The target is a transglutaminase domain-containing protein from the gut bacterium Ruminococcus, and the sequence shown may be only one domain of it. The binder is a minibinder of 64 residues, folded as three helices. Nobody has made or tested any binder described here: the structures are computed, and every statement about binding is a prediction.

Target sequence: MRTNCRGLALLLASLLRKSGIKARHITCLPFEEPFNDCHVVVDCLLPSGQRIMLDPTQRLYYTDKNGAYVSLEKLRTMLINGEAPVPNADASYNGGAFSADDNIEYMTKNTLRFSRGKQYADGTDIENSELIPAEYPTDAFPESRRHIFTHNAELFWRM

Starting binder: STAEEDRELIDFVLELFWETEDPHEDLFDAISDKDDDDDDDEEDAILELALRMFDESIERYRRL

Computed backbone of the complex, before any changes:
């Protein structure tokens, strides 16, 4: 089921962009292997200027305790700080019951690294298309791929 | 207001793929196999086909 999350997210981001809305699919990754245990969602800039994470696989978005929308970047911060995000009431998993606790447990482990497509880079090449924690050195990767990694969250998340 | 526009977008997103039939599974698989590097200029025929299948949904959203 999660194998189609990338297709849904890529299509949703493309549809939003065709409609003039800034959006991109983001691959959410664990810190350790297996890296193919990942989830793909949409990072979207709402008309208000708020950022939101949209998860078409689960019909899901989050708000904080004050009702403000939660971006994917903000979700990571909330989870690190132990703050509970609030799911929308009609979230679903594969047409069945949605468990916020299960999703939060999963996302806690899978918002440690992020990857975006180079088509969403700030009008340049594929540099900085993967955000990794500062303790994860880039020289652990093949030399030809090291230029895609960044520790700079501000650079990675800008739209 | 932009708050109303936010809700309209979110509602559009939540309903976009939520149909009782799953006629798009092969399409989602084909899109999922797509390389991230090659689609900014919309030359990908499979993605173009998918976008056409949702044209009516996009137009309904735009009319809001």
């Amino acid at each position: 089921m999660r194998t189609n999350c990338r297709g849904l997210a890529l299509l949703l981001a493309s549809l939003l962009r065709k409609s003039g809305i800034k959006a991109r699919h983001i691959t959410c990754l664990p810190f350790e292997e297996p890296f193919n245990d990942c989830h793909v969602v949409v990072d979207c800039l709402l008309p208000s200027g708020q950022r939101i994470m949209l998860d078409p696989t689960q019909r899901l978005y989050y708000t904080d305790k004050n009702g403000a929308y939660v971006s994917l970047e903000k979700l990571r911060t909330m989870l690190i700080n132990g703050e509970a995000p609030v799911p929308n009431a009609d979230a679903s998993y594969n047409g069945g019951a949605f468990s916020a606790d299960d999703n939060i447990e999963y996302m806690t482990k899978n918002t440690l690294r992020f990857s975006r497509g180079k088509q969403y880079a700030d009008g340049t090449d594929i540099e900085n298309s993967e955000l990794i924690p500062a303790e994860y050195p880039t020289d652990a990767f093949p030399e030809s791929r090291r230029h895609i990694f960044t520790h700079n969250a501000e650079l990675f998340w800008r739209m | 207001s932009t708050a109303e526009e936010d809700r309209e977008l979110i509602d559009f997103v939540l309903e976009l793929f939520w149909e009782t039939e799953d006629p798009h599974e092969d399409l989602f698989d084909a899109i999922s196999d797509k390389d991230d590097d090659d689609d900014d200029d919309e030359e990908d025929a499979i993605l173009e086909l998918a976008l056409r299948m949702f044209d009516e949904s996009i137009e309904r959203y735009r009319r809001l």

The site is a mix of grease and charge. One target helix offers a nonpolar ridge that includes Leu8, Leu11, Leu12 and Leu15. Beside it lie strand residues Leu46, Ile52 and Leu54, and loop residues Pro47, Ser48, Pro56, Tyr61 and Tyr69. Positive charges sit around them: Arg6, Lys18, Arg59 and Lys118.

In the starting model, the binder's first helix runs across the strands, the loops and the ridge, while helices 2 and 3 cover the rest of the ridge. Each variant below is compared with the running best, which at first is this starting design.

### D39Q + D55N

Both swaps remove a negative charge from the edge of the binder. Asp39, in the loop before helix 3, only grazes the target's Leu10. Asp55, on helix 3, sits at the fringe of the target's Lys18. Predicted binding is about the same, so the running best stays. Gln39 now brushes the target's Arg6, and Asn55 has no steady contact. Since neither aspartate was doing much, there was probably little to lose.

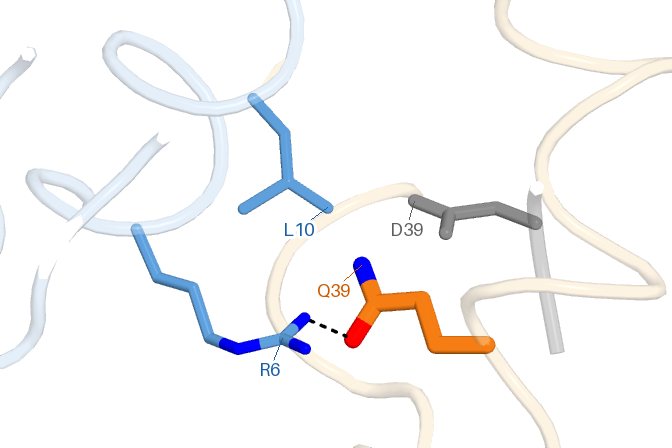
D39Q, with the old side chain in gray, the new one in orange and the target's Arg6 and Leu10 in blue. Each close-up shows one of several predicted models, with close polar atoms joined by dashes; the text goes by what most predictions agree on, which may be fewer bonds.

### D36E + D55S

Asp36, in the loop after helix 2, forms a salt bridge with the target's Arg6, hydrogen-bonds to His25 and rests against Gly117. Glutamate keeps the charge on a longer side chain. Asp55, again, is a marginal neighbor of Lys18. The prediction cannot separate this variant from the running best, which is kept. Glu36 retains the salt bridge and the hydrogen bond, trading Gly117 for closer packing with Arg6. Ser55 touches nothing steadily. Keeping the charge at position 36 likely explains the small effect.

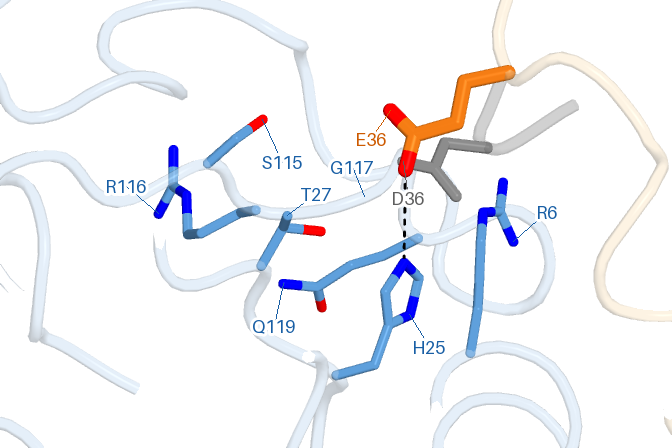
D36E, shown with target residues including Arg6, His25 and Gly117.

### D6E

Asp6 is on helix 1, facing the target's strand edge. Its side chain hydrogen-bonds to Ser48, both backbone and side chain, and it packs against Leu46, Ser48 and Tyr69. This swap also keeps the charge and adds length. Predicted binding is weaker, and the swap is dropped. The variant's model is too uncertain to read new contacts from. One plausible reading is that the longer acid fits less well where the shorter one already meets Ser48.

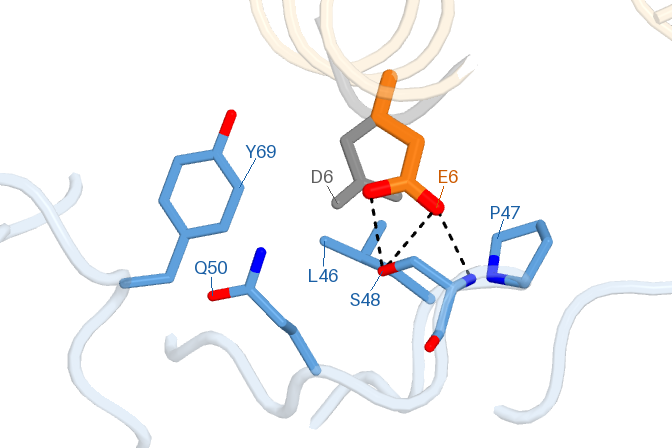
D6E, shown with the target's Leu46, Pro47, Ser48, Gln50 and Tyr69.

### E25D + L47F

Glu25, at the start of helix 2, just reaches the target's Asn4. Leu47, on helix 3, packs against Leu11 and Ser14. One swap shortens an acid, and the other turns an aliphatic side chain into an aromatic one. In the prediction the variant lands level with the running best, which does not change. Asp25 grazes Arg2 instead, while Phe47 keeps Ser14 but loses Leu11. Position 47 appears able to take either nonpolar side chain, though the paired swap could be masking a small effect.

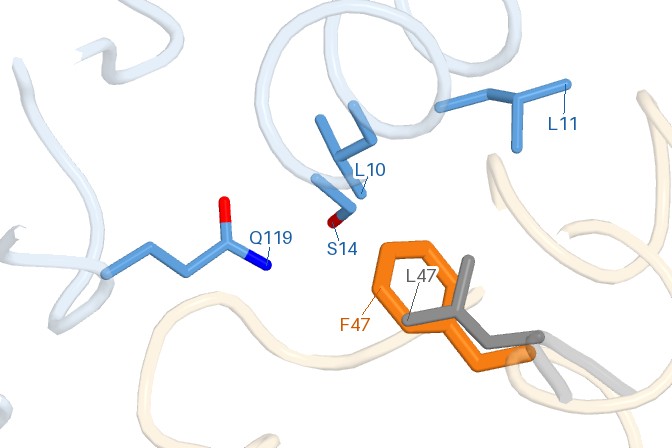
L47F, shown with the target's Leu10, Leu11, Ser14 and Gln119.

### E15Q

Glu15, on helix 1, makes a salt bridge with the target's Arg59. Glutamine is nearly the same size but carries no charge. Predicted binding hardly moves, and the running best carries on unchanged. Gln15 still reaches Arg59, now through a hydrogen bond. Nearby, Ile10 picks up Leu54 while Val13 lets go of it, and Leu16 loses Leu15. The surviving polar contact may make up for the missing charge.

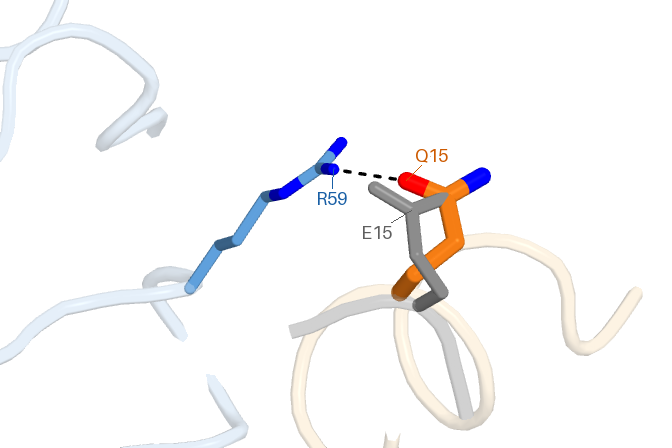
E15Q, shown with the target's Arg59.

### I10Y

Ile10 sits mid-interface on helix 1, against the target's Leu46, Ile52, Tyr61 and Tyr69. Tyrosine puts a larger, aromatic side chain with a polar hydroxyl into that nonpolar patch. The variant comes out far behind in the prediction and is set aside. Its modelled pose is not reliable enough to say what Tyr10 touches. Size is the likeliest problem: a spot filled by isoleucine may have no room for a ring.

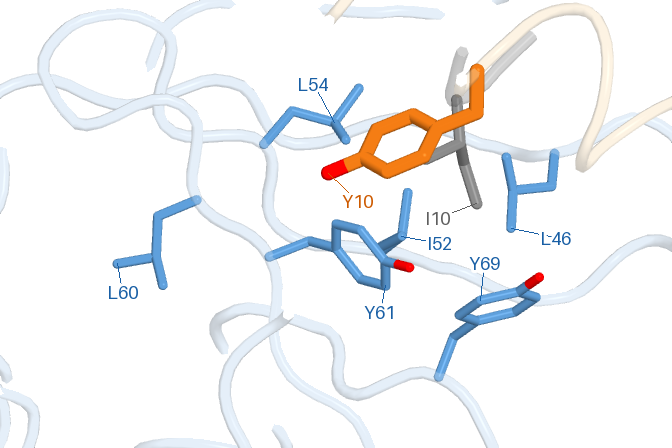
I10Y, laid onto the earlier design's pose, with target residues including Leu46, Ile52, Tyr61 and Tyr69.

### S32Y

Ser32 lies near the end of helix 2, where its backbone hydrogen-bonds to the target's Arg6 and its small side chain packs beside the same residue. Tyrosine is far bulkier. Predicted binding is weaker, so serine remains. No trustworthy contacts can be assigned to Tyr32. A large side chain may well crowd a place where the binder's backbone comes this close to the target.

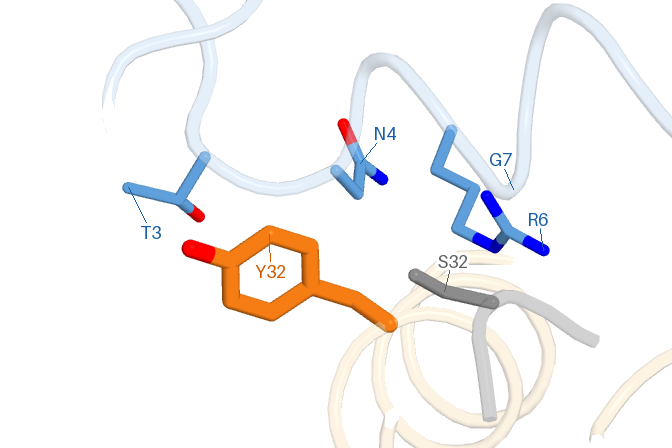
S32Y, shown with the target's Thr3, Asn4, Arg6 and Gly7.

### D6W

Position 6 again, with a very different side chain. Asp6 still has its hydrogen bonds to Ser48 and its packing against Leu46, Ser48 and Tyr69. Tryptophan replaces a small acid with a big aromatic. The prediction puts this variant far behind, and Asp6 stays. Once more the model gives no dependable view of the new side chain. Tryptophan has no carboxylate to offer Ser48, and it is much larger, so both polarity and size may count against it.

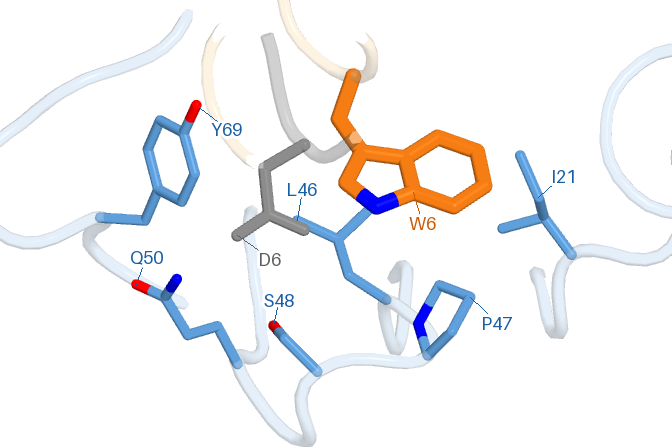
D6W, shown with target residues including Leu46, Pro47, Ser48 and Tyr69.

### F17R + L47K

Phe17, on helix 1, is buried against the target's Leu8, Leu11, Leu12, Leu15 and Pro56. Leu47 packs on Leu11 and Ser14 from helix 3. Both swaps put a positive charge where a nonpolar side chain was. Predicted binding is weaker, and neither swap is kept. The contacts of Arg17 and Lys47 cannot be read with confidence. Charged side chains are poor partners for a leucine-rich surface, but the pair doesn't show which swap matters more.

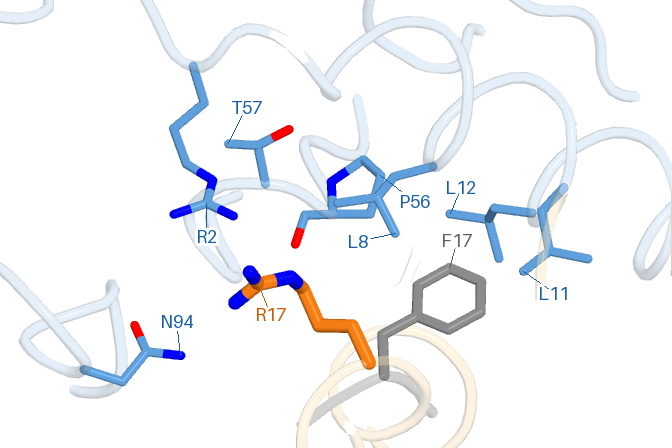
F17R, shown with target residues including Leu8, Leu11, Leu12 and Pro56.

### I10L + D26E

Ile10 packs on the target's Leu46, Ile52, Tyr61 and Tyr69; leucine has the same atoms, branched differently. Asp26, on helix 2, has no steady contact, and glutamate only lengthens it. This variant comes out ahead in the prediction and becomes the running best, with both swaps carried forward.

Leu10 keeps Leu46, Ile52 and Tyr69 but gives up Tyr61, and Glu26 still touches nothing steadily. The whole pose shifts: Ser1 gains Pro47, Val13 gains Leu15 and Leu14 gains Leu12, while Thr2, Glu5 and Asp6 each lose a contact. The contacts alone don't explain the gain, and the two swaps can't be credited separately.

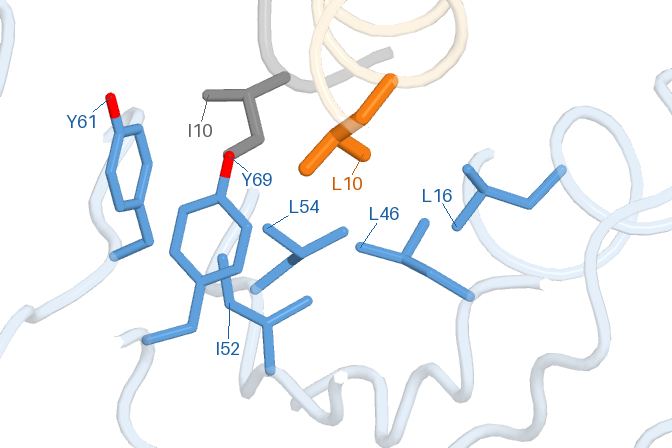
I10L, shown with target residues including Leu46, Ile52, Tyr61 and Tyr69.

### D40H

Asp40 opens helix 3 and has no steady contact with the target. Histidine exchanges its negative charge for a ring that is mostly neutral. Predicted binding is weaker than the running best, so Asp40 is retained. His40 just grazes the target's Lys118. Elsewhere Leu9 gains Pro47, but His24 loses Leu11 and Phe28 loses Gly7. Removing a negative charge close to a lysine may contribute.

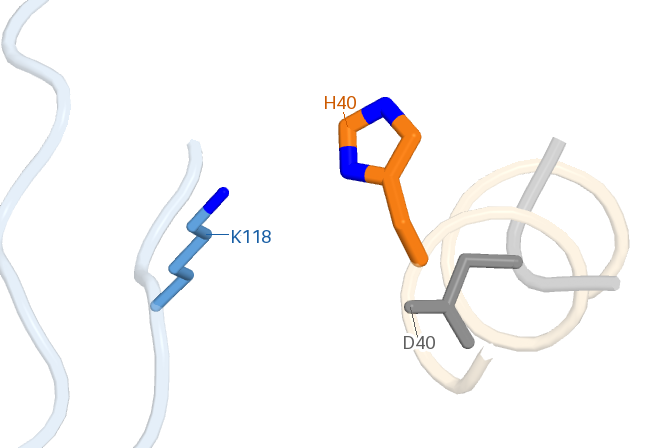
D40H, shown with the target's Lys118.

### D6E + E21K

In the running best, Asp6 hydrogen-bonds to Ser48 and packs on Leu46, Pro47 and Ser48. Glu21, near the end of helix 1, makes salt bridges with the target's Arg2 and Arg59. Here the first acid grows longer and the second becomes a positive lysine. The variant falls far behind in the prediction, and both swaps are discarded. Neither new side chain has a dependable position. Lysine would be expected to repel the two arginines, though D6E may share the blame.

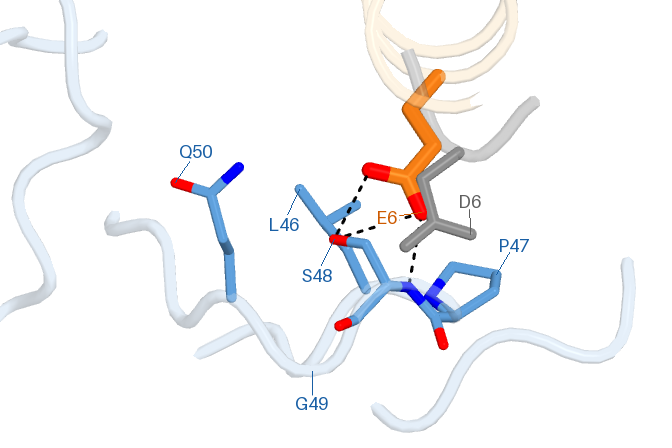
D6E, shown with the target's Leu46, Pro47, Ser48, Gly49 and Gln50.

### F28V + D35V

Phe28, on helix 2, packs against the target's Gly7, Leu8 and Leu11. Asp35, in the loop that follows, has no steady contact. Valine makes the first side chain smaller and the second nonpolar. Predicted binding is stronger, and both swaps join the running best.

Val28 keeps Gly7 and Leu8, trading Leu11 for Asn4. Val35 packs on Leu10, and its backbone hydrogen-bonds to Arg6. Ile31 now reaches Leu11 and Ser32's backbone bonds to Arg6, while His24 loses Leu11 and Glu43 loses its salt bridge with Arg6. A nonpolar side chain beside Leu10 is a sensible match, but the gain belongs to the pair.

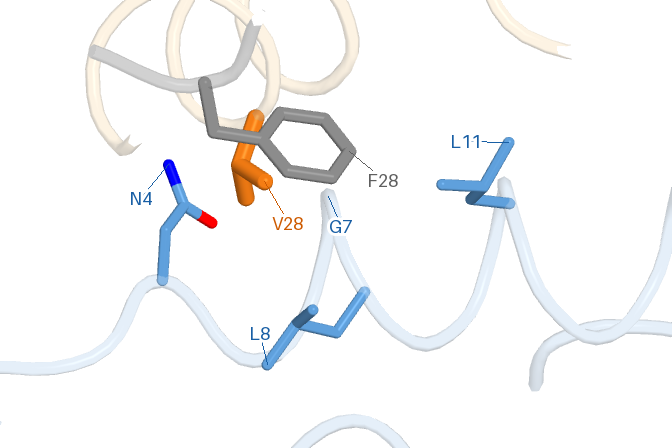
F28V, shown with the target's Asn4, Gly7, Leu8 and Leu11.

### I31F

Ile31, on helix 2, packs on the target's Leu10 and Leu11. Phenylalanine is also nonpolar, but larger and aromatic. The prediction places this variant far behind, and isoleucine stays. Phe31 holds on to Leu11 only. The pose shifts too: Ser32 loses its backbone hydrogen bond to Arg6, Arg7 loses Tyr69 and Leu14 loses Leu54, with only Asp40's packing on Lys118 gained. The extra bulk may be what pushes the helix out of place.

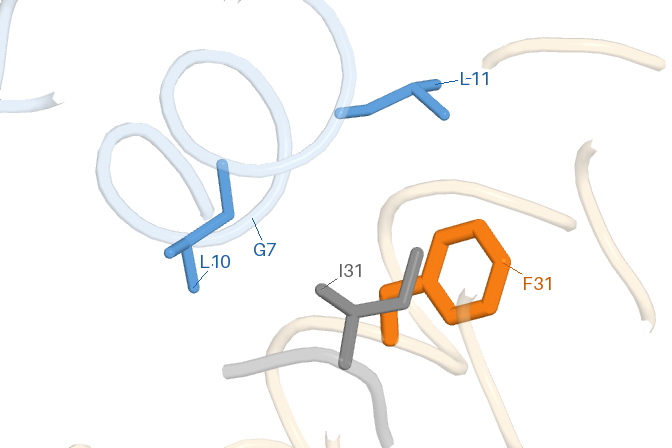
I31F, shown with the target's Gly7, Leu10 and Leu11.

### L10F + F17M

Leu10 now packs on the target's Leu46, Ile52, Leu54 and Tyr69, and Phe17 on Leu11, Leu12, Leu15 and Pro56. One swap brings in an aromatic ring and the other takes one away. Predicted binding is much weaker, and the running best keeps both original residues. The new contacts can't be read reliably. Bulk at position 10 is a plausible cause, as is the lost ring at 17, and the pair leaves the question open.

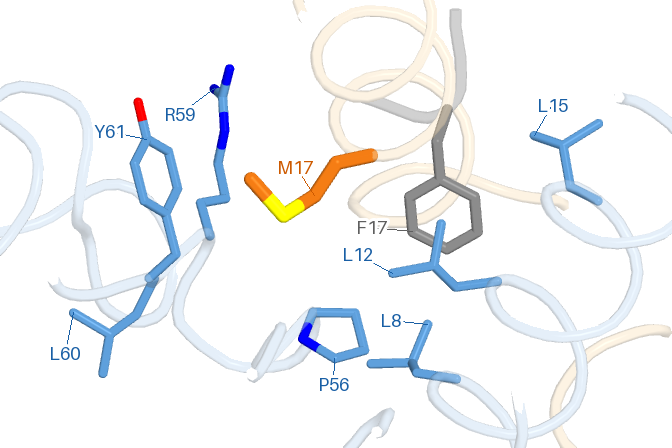
F17M, laid onto the earlier design's pose, with target residues including Leu12, Leu15, Pro56 and Arg59.

### W18E

Trp18, on helix 1, packs against the target's Arg59. Glutamate gives up the large aromatic surface for a negative charge. The variant comes out ahead in the prediction and becomes the running best. Glu18 itself only grazes Arg59 in this model. Around it, Glu5 gains Pro47, Asp6 gains Tyr69 and Leu10 gains Tyr61, while Asp6 loses Gln50, Arg7 loses Tyr69 and Leu10 loses Leu46. An acid near an arginine is a favorable pairing of charges, which may be part of the reason.

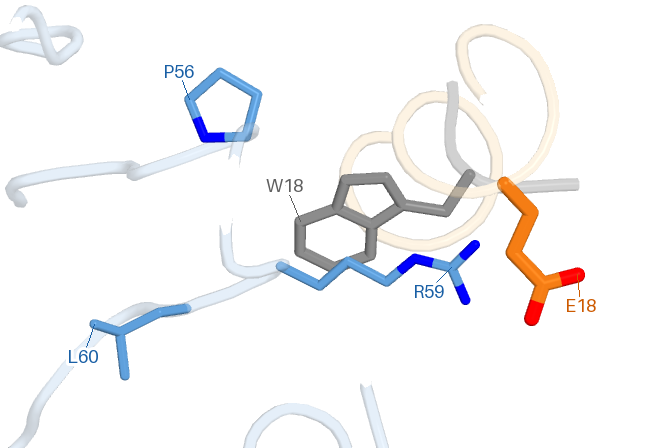
W18E, shown with the target's Pro56, Arg59 and Leu60.

### T20I

Thr20, toward the end of helix 1, packs on the target's Leu11. Isoleucine replaces its hydroxyl with more nonpolar surface. Predicted binding is stronger, and the swap is kept. Ile20 touches both Leu8 and Leu11, while Phe17 gains Leu60 and Glu21 gains Leu8. A greasier side chain against two leucines is the probable reason.

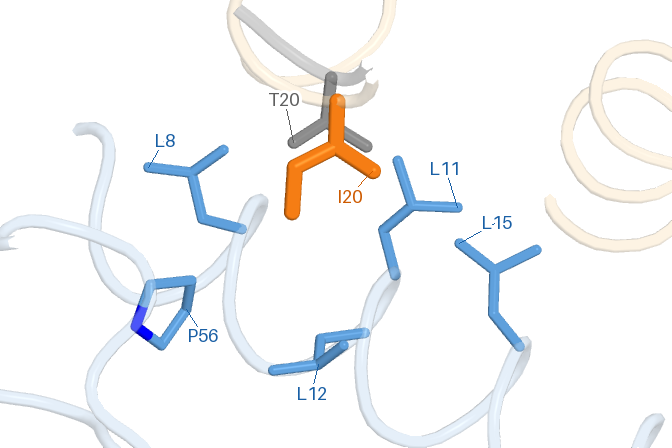
T20I, shown with target residues including Leu8, Leu11, Leu12 and Leu15.

### The final design

The last variant is the overall best, and its predicted binding is far stronger than the starting design's. It carries I10L + D26E + F28V + D35V + W18E + T20I.

Final binder: STAEEDRELLDFVLELFEEIEDPHEELVDAISDKVDDDDDDEEDAILELALRMFDESIERYRRL

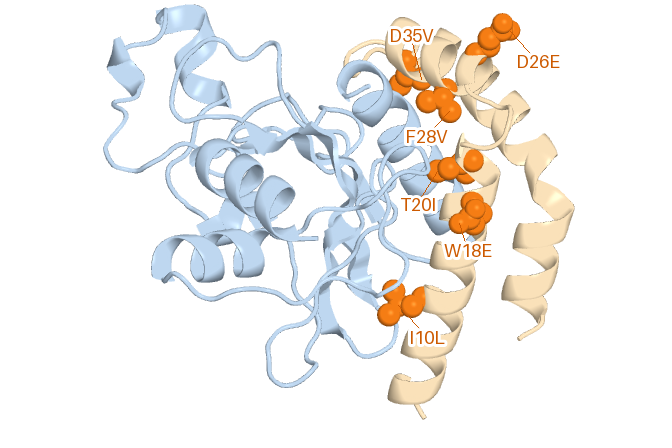
The whole final complex, with the target in pale blue, the binder in pale orange and the side chains that differ from the start as orange spheres.

### What this target wants from a binder

The predictions favor a nonpolar core facing the target's leucine ridge and strands, with each side chain sized to its place. At position 10, leucine looks best, and tyrosine does badly; phenylalanine also failed there, though alongside another swap. Position 31 prefers isoleucine to phenylalanine. Isoleucine at 20 helps, and valines at 28 and 35 help as a pair. Phenylalanine at 17 seems worth keeping, although both variants that replaced it changed a second residue too.

Acids suit the charged and polar parts. Aspartate at 6 is the clearest case: it meets Ser48, and neither glutamate nor tryptophan matches it. Near Arg59, the final model has Glu18 and Glu21 in salt bridges, while position 15 tolerates losing its charge. Near Arg6, an acid at 36 can be either length, and position 32 should stay small.

What to avoid, then, is bulk where the fit is close, positive charge against the leucines or the arginines, and the assumption that a similar residue is a safe one. The edge positions 39 and 55 appear forgiving, but Asp40, with no steady contact of its own, still did better than histidine.